# Changing a minibinder against a Paenibacillus N-acetyltransferase

The target is an N-acetyltransferase from Paenibacillus, or possibly one domain of it. The site spans several strands and the helices and loops around them, mixing aromatic, aliphatic and charged side chains.

Target sequence: MTITTDLIYFRYLTEEDAPALLSLMHRNRAHFEPFTITRPDTFYTLEEQTARIRMWDENRSADKSYNFGLFFKENDELIGELSLFHVAREPAHKCMMGYCLDHAYQGKGIMSQAARLALDFAFDEAGFHRVEAGVMPHNVGSIRVLEKAGFQREGVARKNVKINGVWQDHVMFAILEEDERPRS

Starting binder, 69 residues: MRGYPNEEDQMLIFLRENGLTLADLDEGDADSDDDDADPLLRLARRYFRGDDRAYDQVRRYAKLRRRAR

The predicted pose of the binder on its target:
């Protein structure tokens, strides 16, 4: 499955993509670290990235998550990852959205475009009613991405998740199938 | 990774706390009762293969294992 705009396209990764996924993770290790759990050195091996892709395939088959590689059209470079996770069907029909982008591609509106395409998939193909996101307050870039994609702020989840020994607040966002949202 | 922790993060935290990797989960056949397999690894493989009951069992087993030690 491939979803595309003028600049980018999505697809599911295969094991052939494991070297590119490793390269993406390795070159962004310092840039991602402030916003996520600390990964052990074993995370940055070809074997572990291959295992991630297999896990993503199995989770998708089980309707547990949907994980997309984000590619730059001009050179087919893997530049990010976007996921829909914490899938809850009847009676909620909702999931959460998360993503990462290569630091070299920041500031170009790319991730907002990616989020809009992922919402089209979530609402038009995957049958979700609601998509949620949680962002640490200091992650101003991610907040802007969500706002530009049409997410609405719902509040602060106080001391929501322990990340690297510290309980972090999250600004909580959501968007509904019936909400007006930017397209194209 | 940016955003809210997901199922992968939950599994990776668990594996790290127990000295295991995602690649360790891949080495075994999902249907195999490998006699060399760590009980936590066997339960994590079932969760990885879509058995939701195994996820709760993995969490409970890991908690008890840490306390017994």
């Amino acid at each position: 499955m491939t979803i595309t705009t003028d600049l980018i396209y999505f697809r599911y990764l295969t094991e052939e993509d494991a070297p590119a996924l490793l390269s993406l993770m390795h070159r962004n290790r310092a840039h991602f670290e402030p916003f996520t759990i600390t990964r052990p050195d074993t995370f940055y091996t070809l074997e572990e990235q291959t295992a991630r892709i297999r896990m993503w395939d199995e989770n998708r088959s089980a309707d547990k998550s949907y994980n997309f590689g984000l590619f730059f059209k001009e050179n087919d470079e893997l530049i990010g990852e976007l996921s829909l996770f914490h899938v809850a069907r009847e009676p909620a029909h909702k999931c959460m959205m998360g993503y990462c982008l290569d630091h070299a591609y920041q500031g170009k509106g790319i991730m907002s475009q990616a989020a809009r395409l992922a919402l089209d998939f979530a609402f038009d193909e995957a049958g979700f009613h609601r998509v949620e996101a949680g962002v640490m307050p200091h992650n101003v870039g991610s907040i802007r991405v969500l706002e530009k994609a049409g997410f609405q702020r719902e509040g602060v989840a106080r001391k929501n998740v322990k990340i690297n020994g510290v309980w972090q607040d999250h600004v909580m966002f959501a968007i509904l199938e019936e909400d007006e949202r930017p397209r194209s | 990774m940016r955003g809210y922790p997901n199922e992968e993060d939950q599994m990776l935290i668990f594996l790290r706390e127990n000295g295991l990797t995602l690649a360790d989960l891949d080495e075994g056949d999902a249907d195999s009762d490998d006699d060399d397999a760590d009980p936590l690894l066997r339960l994590a493989r079932r969760y990885f293969r879509g058995d939701d009951r195994a996820y709760d069992q993995v969490r409970r087993y890991a908690k008890l294992r840490r306390r017994a030690r």

Every structure and binding effect here is computed, and none is measured. Each trial changes the baseline, the best design so far. That begins as the starting binder, which the modelling cannot place reliably on the target.

## Q10M + T21S

Binder Q10 sits in helix 1 and T21 in a loop, neither with reliable contacts. Does Q10M + T21S enhance predicted affinity? No, it is comparable. The placement remains uncertain, and the baseline stays.

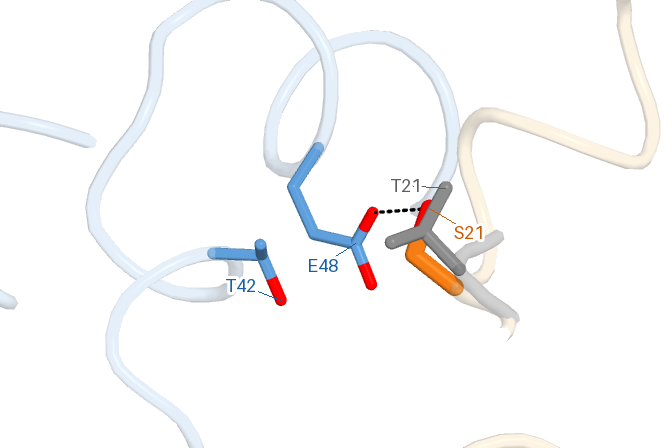
T21S near target T42 and E48, with the old side chain gray, the new one orange and target residues blue. In every panel, a dashed line is a polar contact in that particular model; some don't hold up in repeat predictions, and the text doesn't count them.

## R16Q

Binder R16, in helix 1, has no established partner. Does R16Q help or harm predicted binding? Neither, really. Removing this charge does not settle the pose, and the change is dropped.

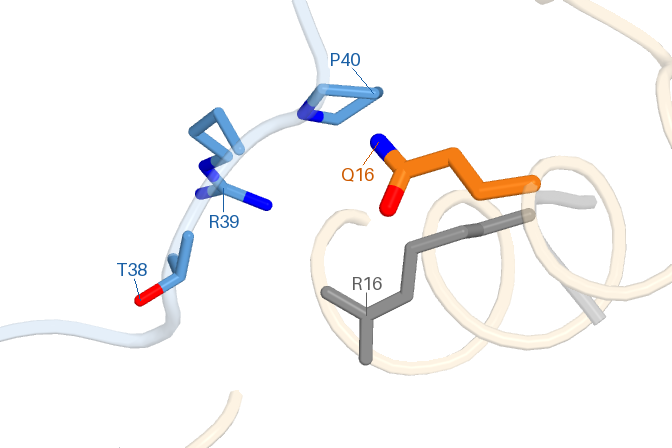
R16Q near target T38, R39 and P40.

## N6I + L12E

Binder N6 in the opening loop and L12 in helix 1 also lack dependable contacts. Is N6I + L12E likely to harm binding? Yes, it is predicted to be harmful and is discarded. With the pose still unresolved, contacts cannot explain why.

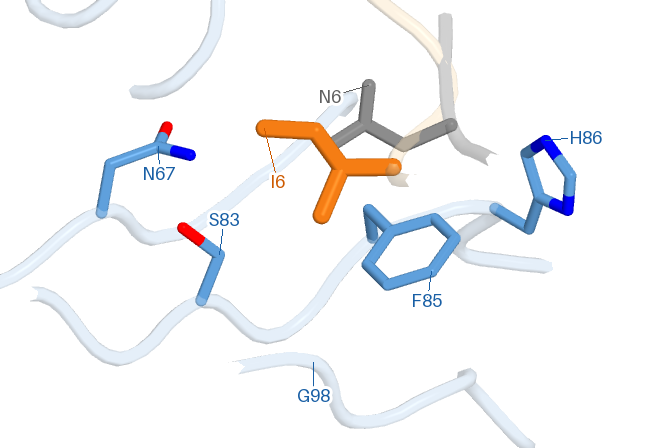
N6I near target F85 and H86.

## M1V + D9W

Binder M1 starts the chain and D9 lies in helix 1, both without known partners. True or false: M1V + D9W is predicted to bind less tightly than the baseline. True, so the pair is dropped. There is again no trustworthy pose to suggest a cause.

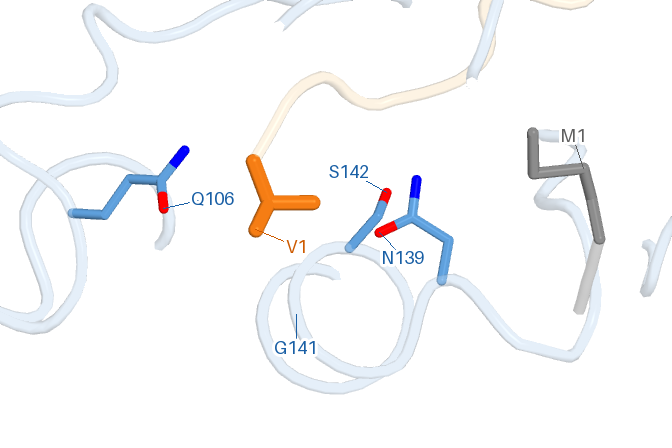
M1V near target N139 and S142, with the old binder laid onto the new pose.

## R2L

Binder R2, in the opening loop, has no settled contacts. Does R2L enhance predicted affinity? Yes, and it becomes the baseline.

A credible pose appears. Binder L2 nestles against target G98, Y99, V135, S142 and L146, and forms a backbone-to-backbone hydrogen bond with Y99. A long, positively charged arginine may fit poorly here, while a shorter side chain lets the backbone reach the target's strand.

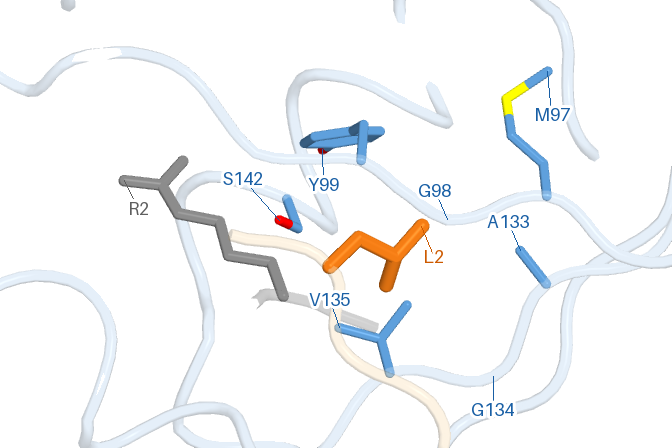
R2L among target G98, Y99, V135 and S142.

## A23E

Binder A23, in helix 2, rests against target E47, and its backbone hydrogen-bonds to target E48. Does A23E help or harm? It harms predicted binding greatly and is rejected. The pose becomes unreliable, plausibly because this arrangement puts the new negative charge beside two target glutamates.

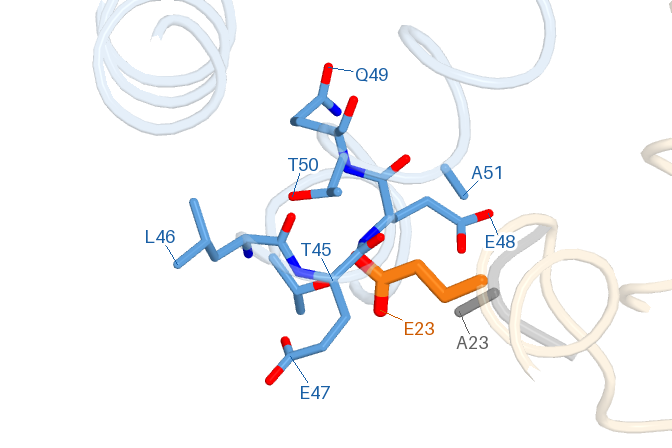
A23E near target E47 and E48, with the variant laid onto the earlier pose.

## Y4F + E8Y

Binder Y4, in the opening loop, touches target F85, M96, G134, V161 and H170 and hydrogen-bonds to N160. Binder E8, in helix 1, forms a salt bridge with target R52, touches M55 and hydrogen-bonds to W56. Is Y4F + E8Y likely to be harmful? No, the predicted gain is large, and both changes carry forward.

Binder F4 keeps the ring's packing without the hydrogen bond. Binder Y8 lies against target F43 and R52 and hydrogen-bonds to E48. The pose shifts, moving binder L12 from target F43 to I37 and P40. Tyrosine's broad ring may suit this surface better than glutamate, though this trial cannot separate the two changes.

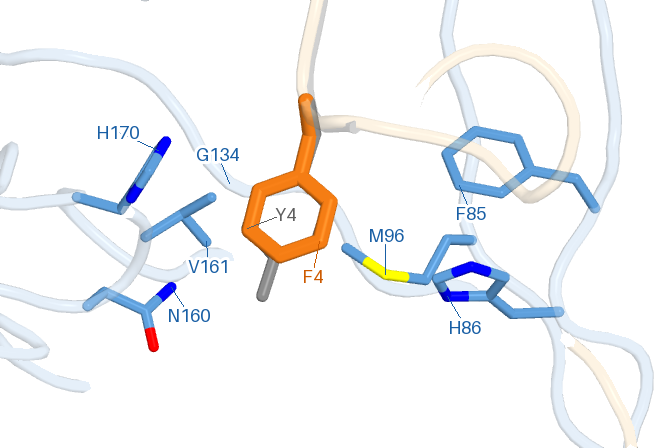
Y4F among target F85, M96, N160 and H170.

## L2D + F4Y

Binder L2 lies along target G98 and Y99 and reaches V135, S142 and L146, while binder F4 occupies the pocket around target F85 and M96. True or false: L2D + F4Y is predicted to bind less tightly. True, by a wide margin, and the baseline stays.

Binder D2 keeps the backbone pairing and adds hydrogen bonds to target N139 and the Y99 backbone, but loses V135, S142 and L146. Binder Y4 trades target V161 for a hydrogen bond to N160. Lost packing may contribute, but neither change can be blamed individually.

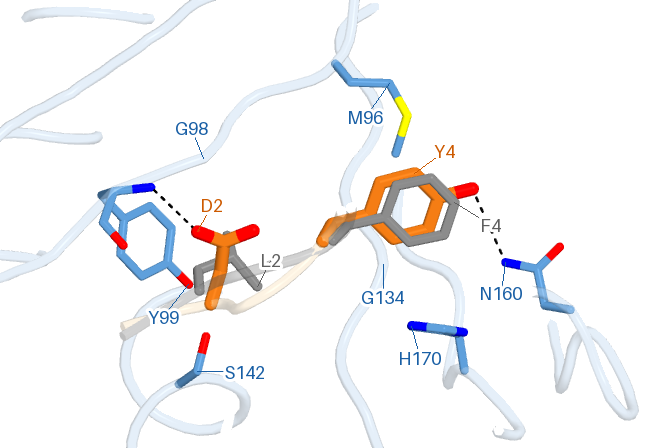
L2D and F4Y near target M96, Y99, S142 and N160.

## L22F + R60H

Binder L22, in helix 2, contacts target T42 and E48. Binder R60, in helix 4, touches target M55, pairs with E58 and hydrogen-bonds to N59. Does L22F + R60H enhance predicted affinity? No, it is greatly diminished, and both changes are dropped.

Binder F22 retains only target E48, and binder H60 has no lasting partner. The salt bridge from binder D56 to target K64 also disappears. The bulkier ring at 22, the shorter reach at 60, or both may unseat the helices.

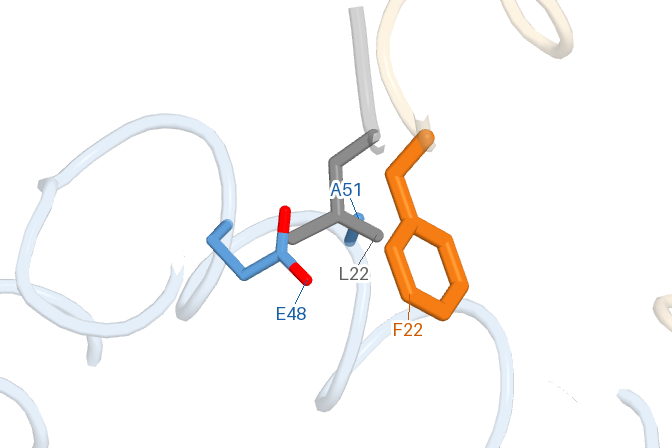
L22F near target E48 and A51, with the old binder laid onto the new pose.

## F4Y + A23E

Binder F4 fills its pocket by target F85, and binder A23 now has no consistent contact. Does F4Y + A23E help or harm predicted binding? Neither, really, so the baseline stays.

Binder Y4 again exchanges target V161 for N160, and binder E23 only grazes target T42. The shifted pose has probably moved position 23 clear of the target's glutamates, making the once costly charge tolerable.

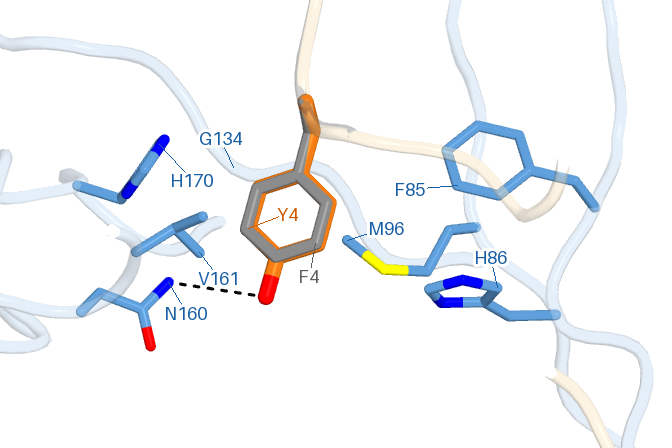
F4Y near target F85, N160 and V161.

## G3Y + N6Y

In the opening loop, binder G3 brushes target F35 and T36, and binder N6 leans on target F85. Is G3Y + N6Y likely to be harmful? Yes, the predicted loss is large, and the pair is rejected. No dependable pose survives. Two added rings may overcrowd the loop, which could also need glycine's flexibility.

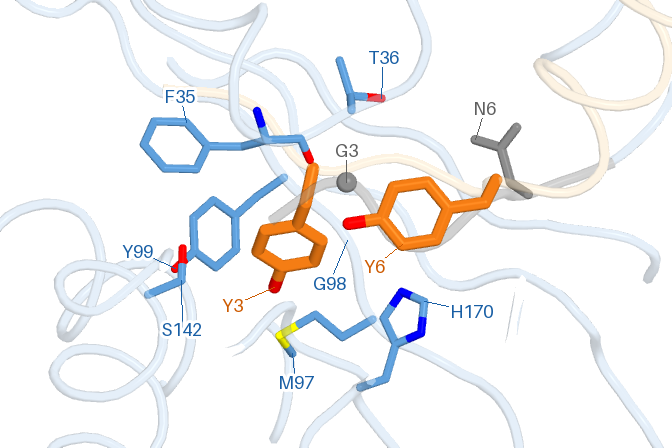
G3Y and N6Y near target F35, T36 and H170, with the variant laid onto the earlier pose.

## F4Y

Binder F4 touches target F85, M96, G134, V161 and H170. True or false: F4Y alone is predicted to bind less tightly. False; binding is roughly equal, and phenylalanine stays.

The hydrogen bond to target N160 returns and the V161 contact goes, so the pocket seems to accept either ring. This points to E8Y as the source of the large gain from Y4F + E8Y.

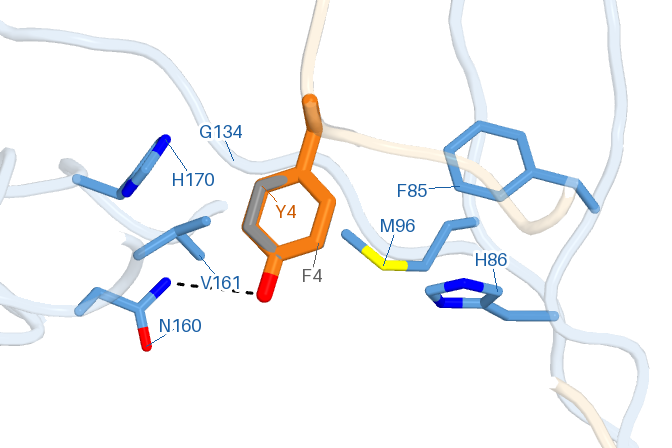
F4Y among target M96, N160, V161 and H170.

## Q57E + R65M

In helix 4, binder Q57 skims target M55 and N59, and binder R65 forms a salt bridge with target E48. Does Q57E + R65M enhance predicted affinity? No, it falls sharply, and the baseline stays.

Neither new residue holds a contact, and the pose shifts, separating binder E7 and R53 from target H86. Removing a salt bridge and adding a negative charge could each be costly beside this glutamate-bearing target helix.

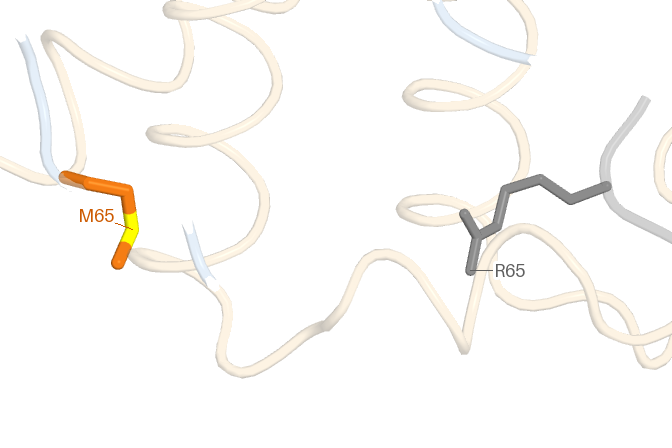
R65M, with the old binder laid onto the new pose and no target residue close enough to draw.

## L2D + Q57Y

Binder L2 packs between target Y99 and V135, while binder Q57 only just reaches target M55 and N59. Does L2D + Q57Y help or harm? It helps predicted binding and becomes the baseline.

Binder D2 again gives up packing for hydrogen bonds to target Y99 and N139. Binder Y57 settles on target M55, and binder F4 swaps target V161 for M172. An aromatic ring suits methionine's flexible, nonpolar side chain, which may explain the gain. Neither change is isolated, however, and D2 made the same contacts when it fared badly with F4Y, so its own value is uncertain.

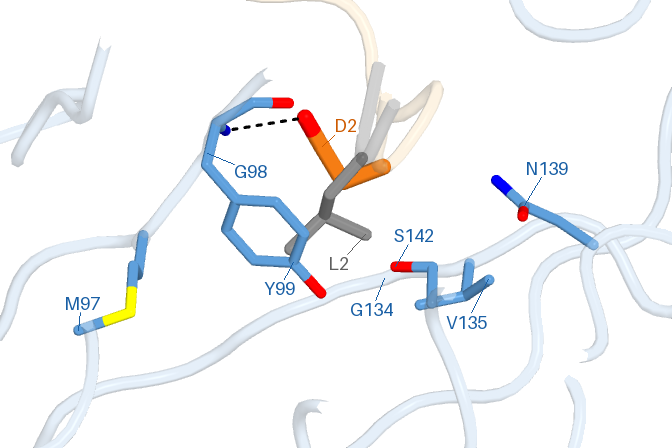
L2D near target G98, Y99, V135 and N139.

## D9V + I13D

In helix 1, binder D9 and I13 both touch target I37, and D9 forms a salt bridge with target R39. Is D9V + I13D likely to be harmful? Yes, severely so in the prediction, and it is discarded. The binder no longer docks reliably, perhaps because the pair removes a salt bridge and puts a charge against nonpolar I37.

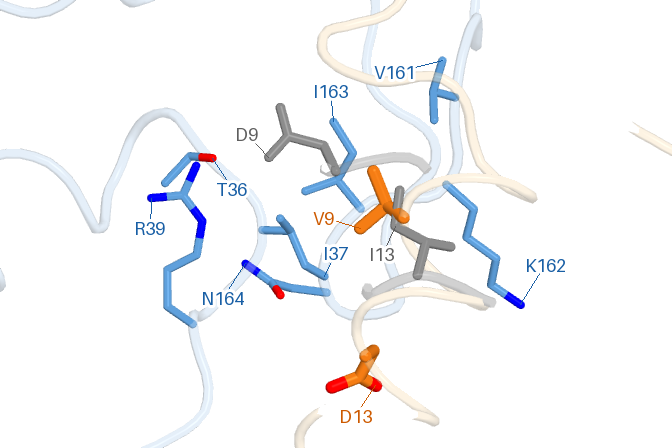
D9V and I13D near target I37 and R39, with the variant laid onto the earlier pose.

## R60G + Y61F

In helix 4, binder R60 touches target M55 and K64 and hydrogen-bonds to N59. Binder Y61 covers target A51 and M55 and hydrogen-bonds to E48. True or false: R60G + Y61F is predicted to bind less tightly. False; it is roughly equal, and the baseline stays.

Binder G60 hardly reaches target M55, binder F61 keeps its packing, and binder D56 loses its salt bridge to target K64. These polar links appear dispensable, which casts some suspicion on L22F in the earlier L22F + R60H loss.

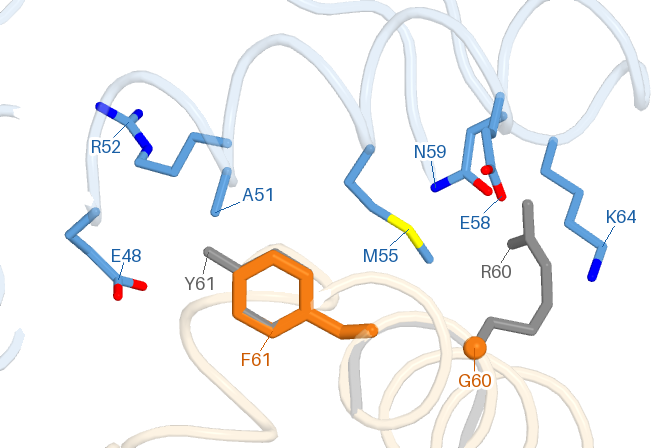
R60G and Y61F near target E48, A51, M55 and N59.

## What this target wants

The best design combines R2D (by way of leucine), Y4F, E8Y and Q57Y. It has a confident modelled interface and far better predicted binding than the start.

Final binder: MDGFPNEYDQMLIFLRENGLTLADLDEGDADSDDDDADPLLRLARRYFRGDDRAYDYVRRYAKLRRRAR

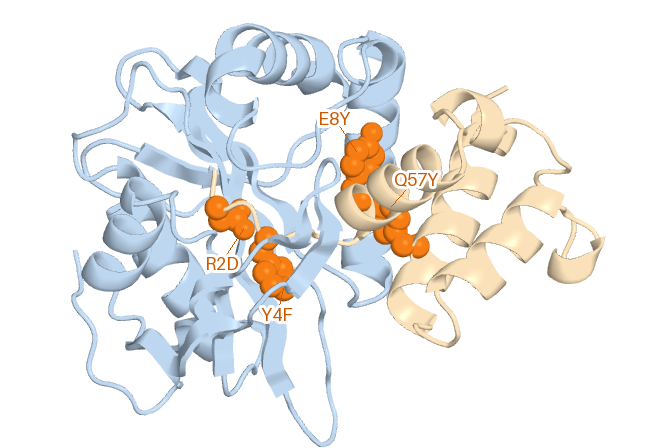
The final complex, with the target pale blue, the binder pale orange and side chains that differ from the start as orange spheres.

The predictions favor an opening loop that pairs its backbone with target Y99. Binder position 2 does better with leucine than arginine and takes aspartate alongside Y57. Position 4 accepts phenylalanine or tyrosine against target F85, M96 and H170.

In binder helix 1, they favor tyrosine at 8 against target F43, R52 and E48. Paired trials also support keeping binder D9 by target R39, I13 on target I37 and L22 on target T42. In helix 4, they favor rings at 57 and 61 over target M55, with binder R65 facing target E48. The polar contacts of binder R60 and Y61 seem to matter less.

The predictions argue against adding bulky rings at binder positions 3 and 6 together, putting charge against target I37, or bringing an acidic side chain close to target E47 and E48.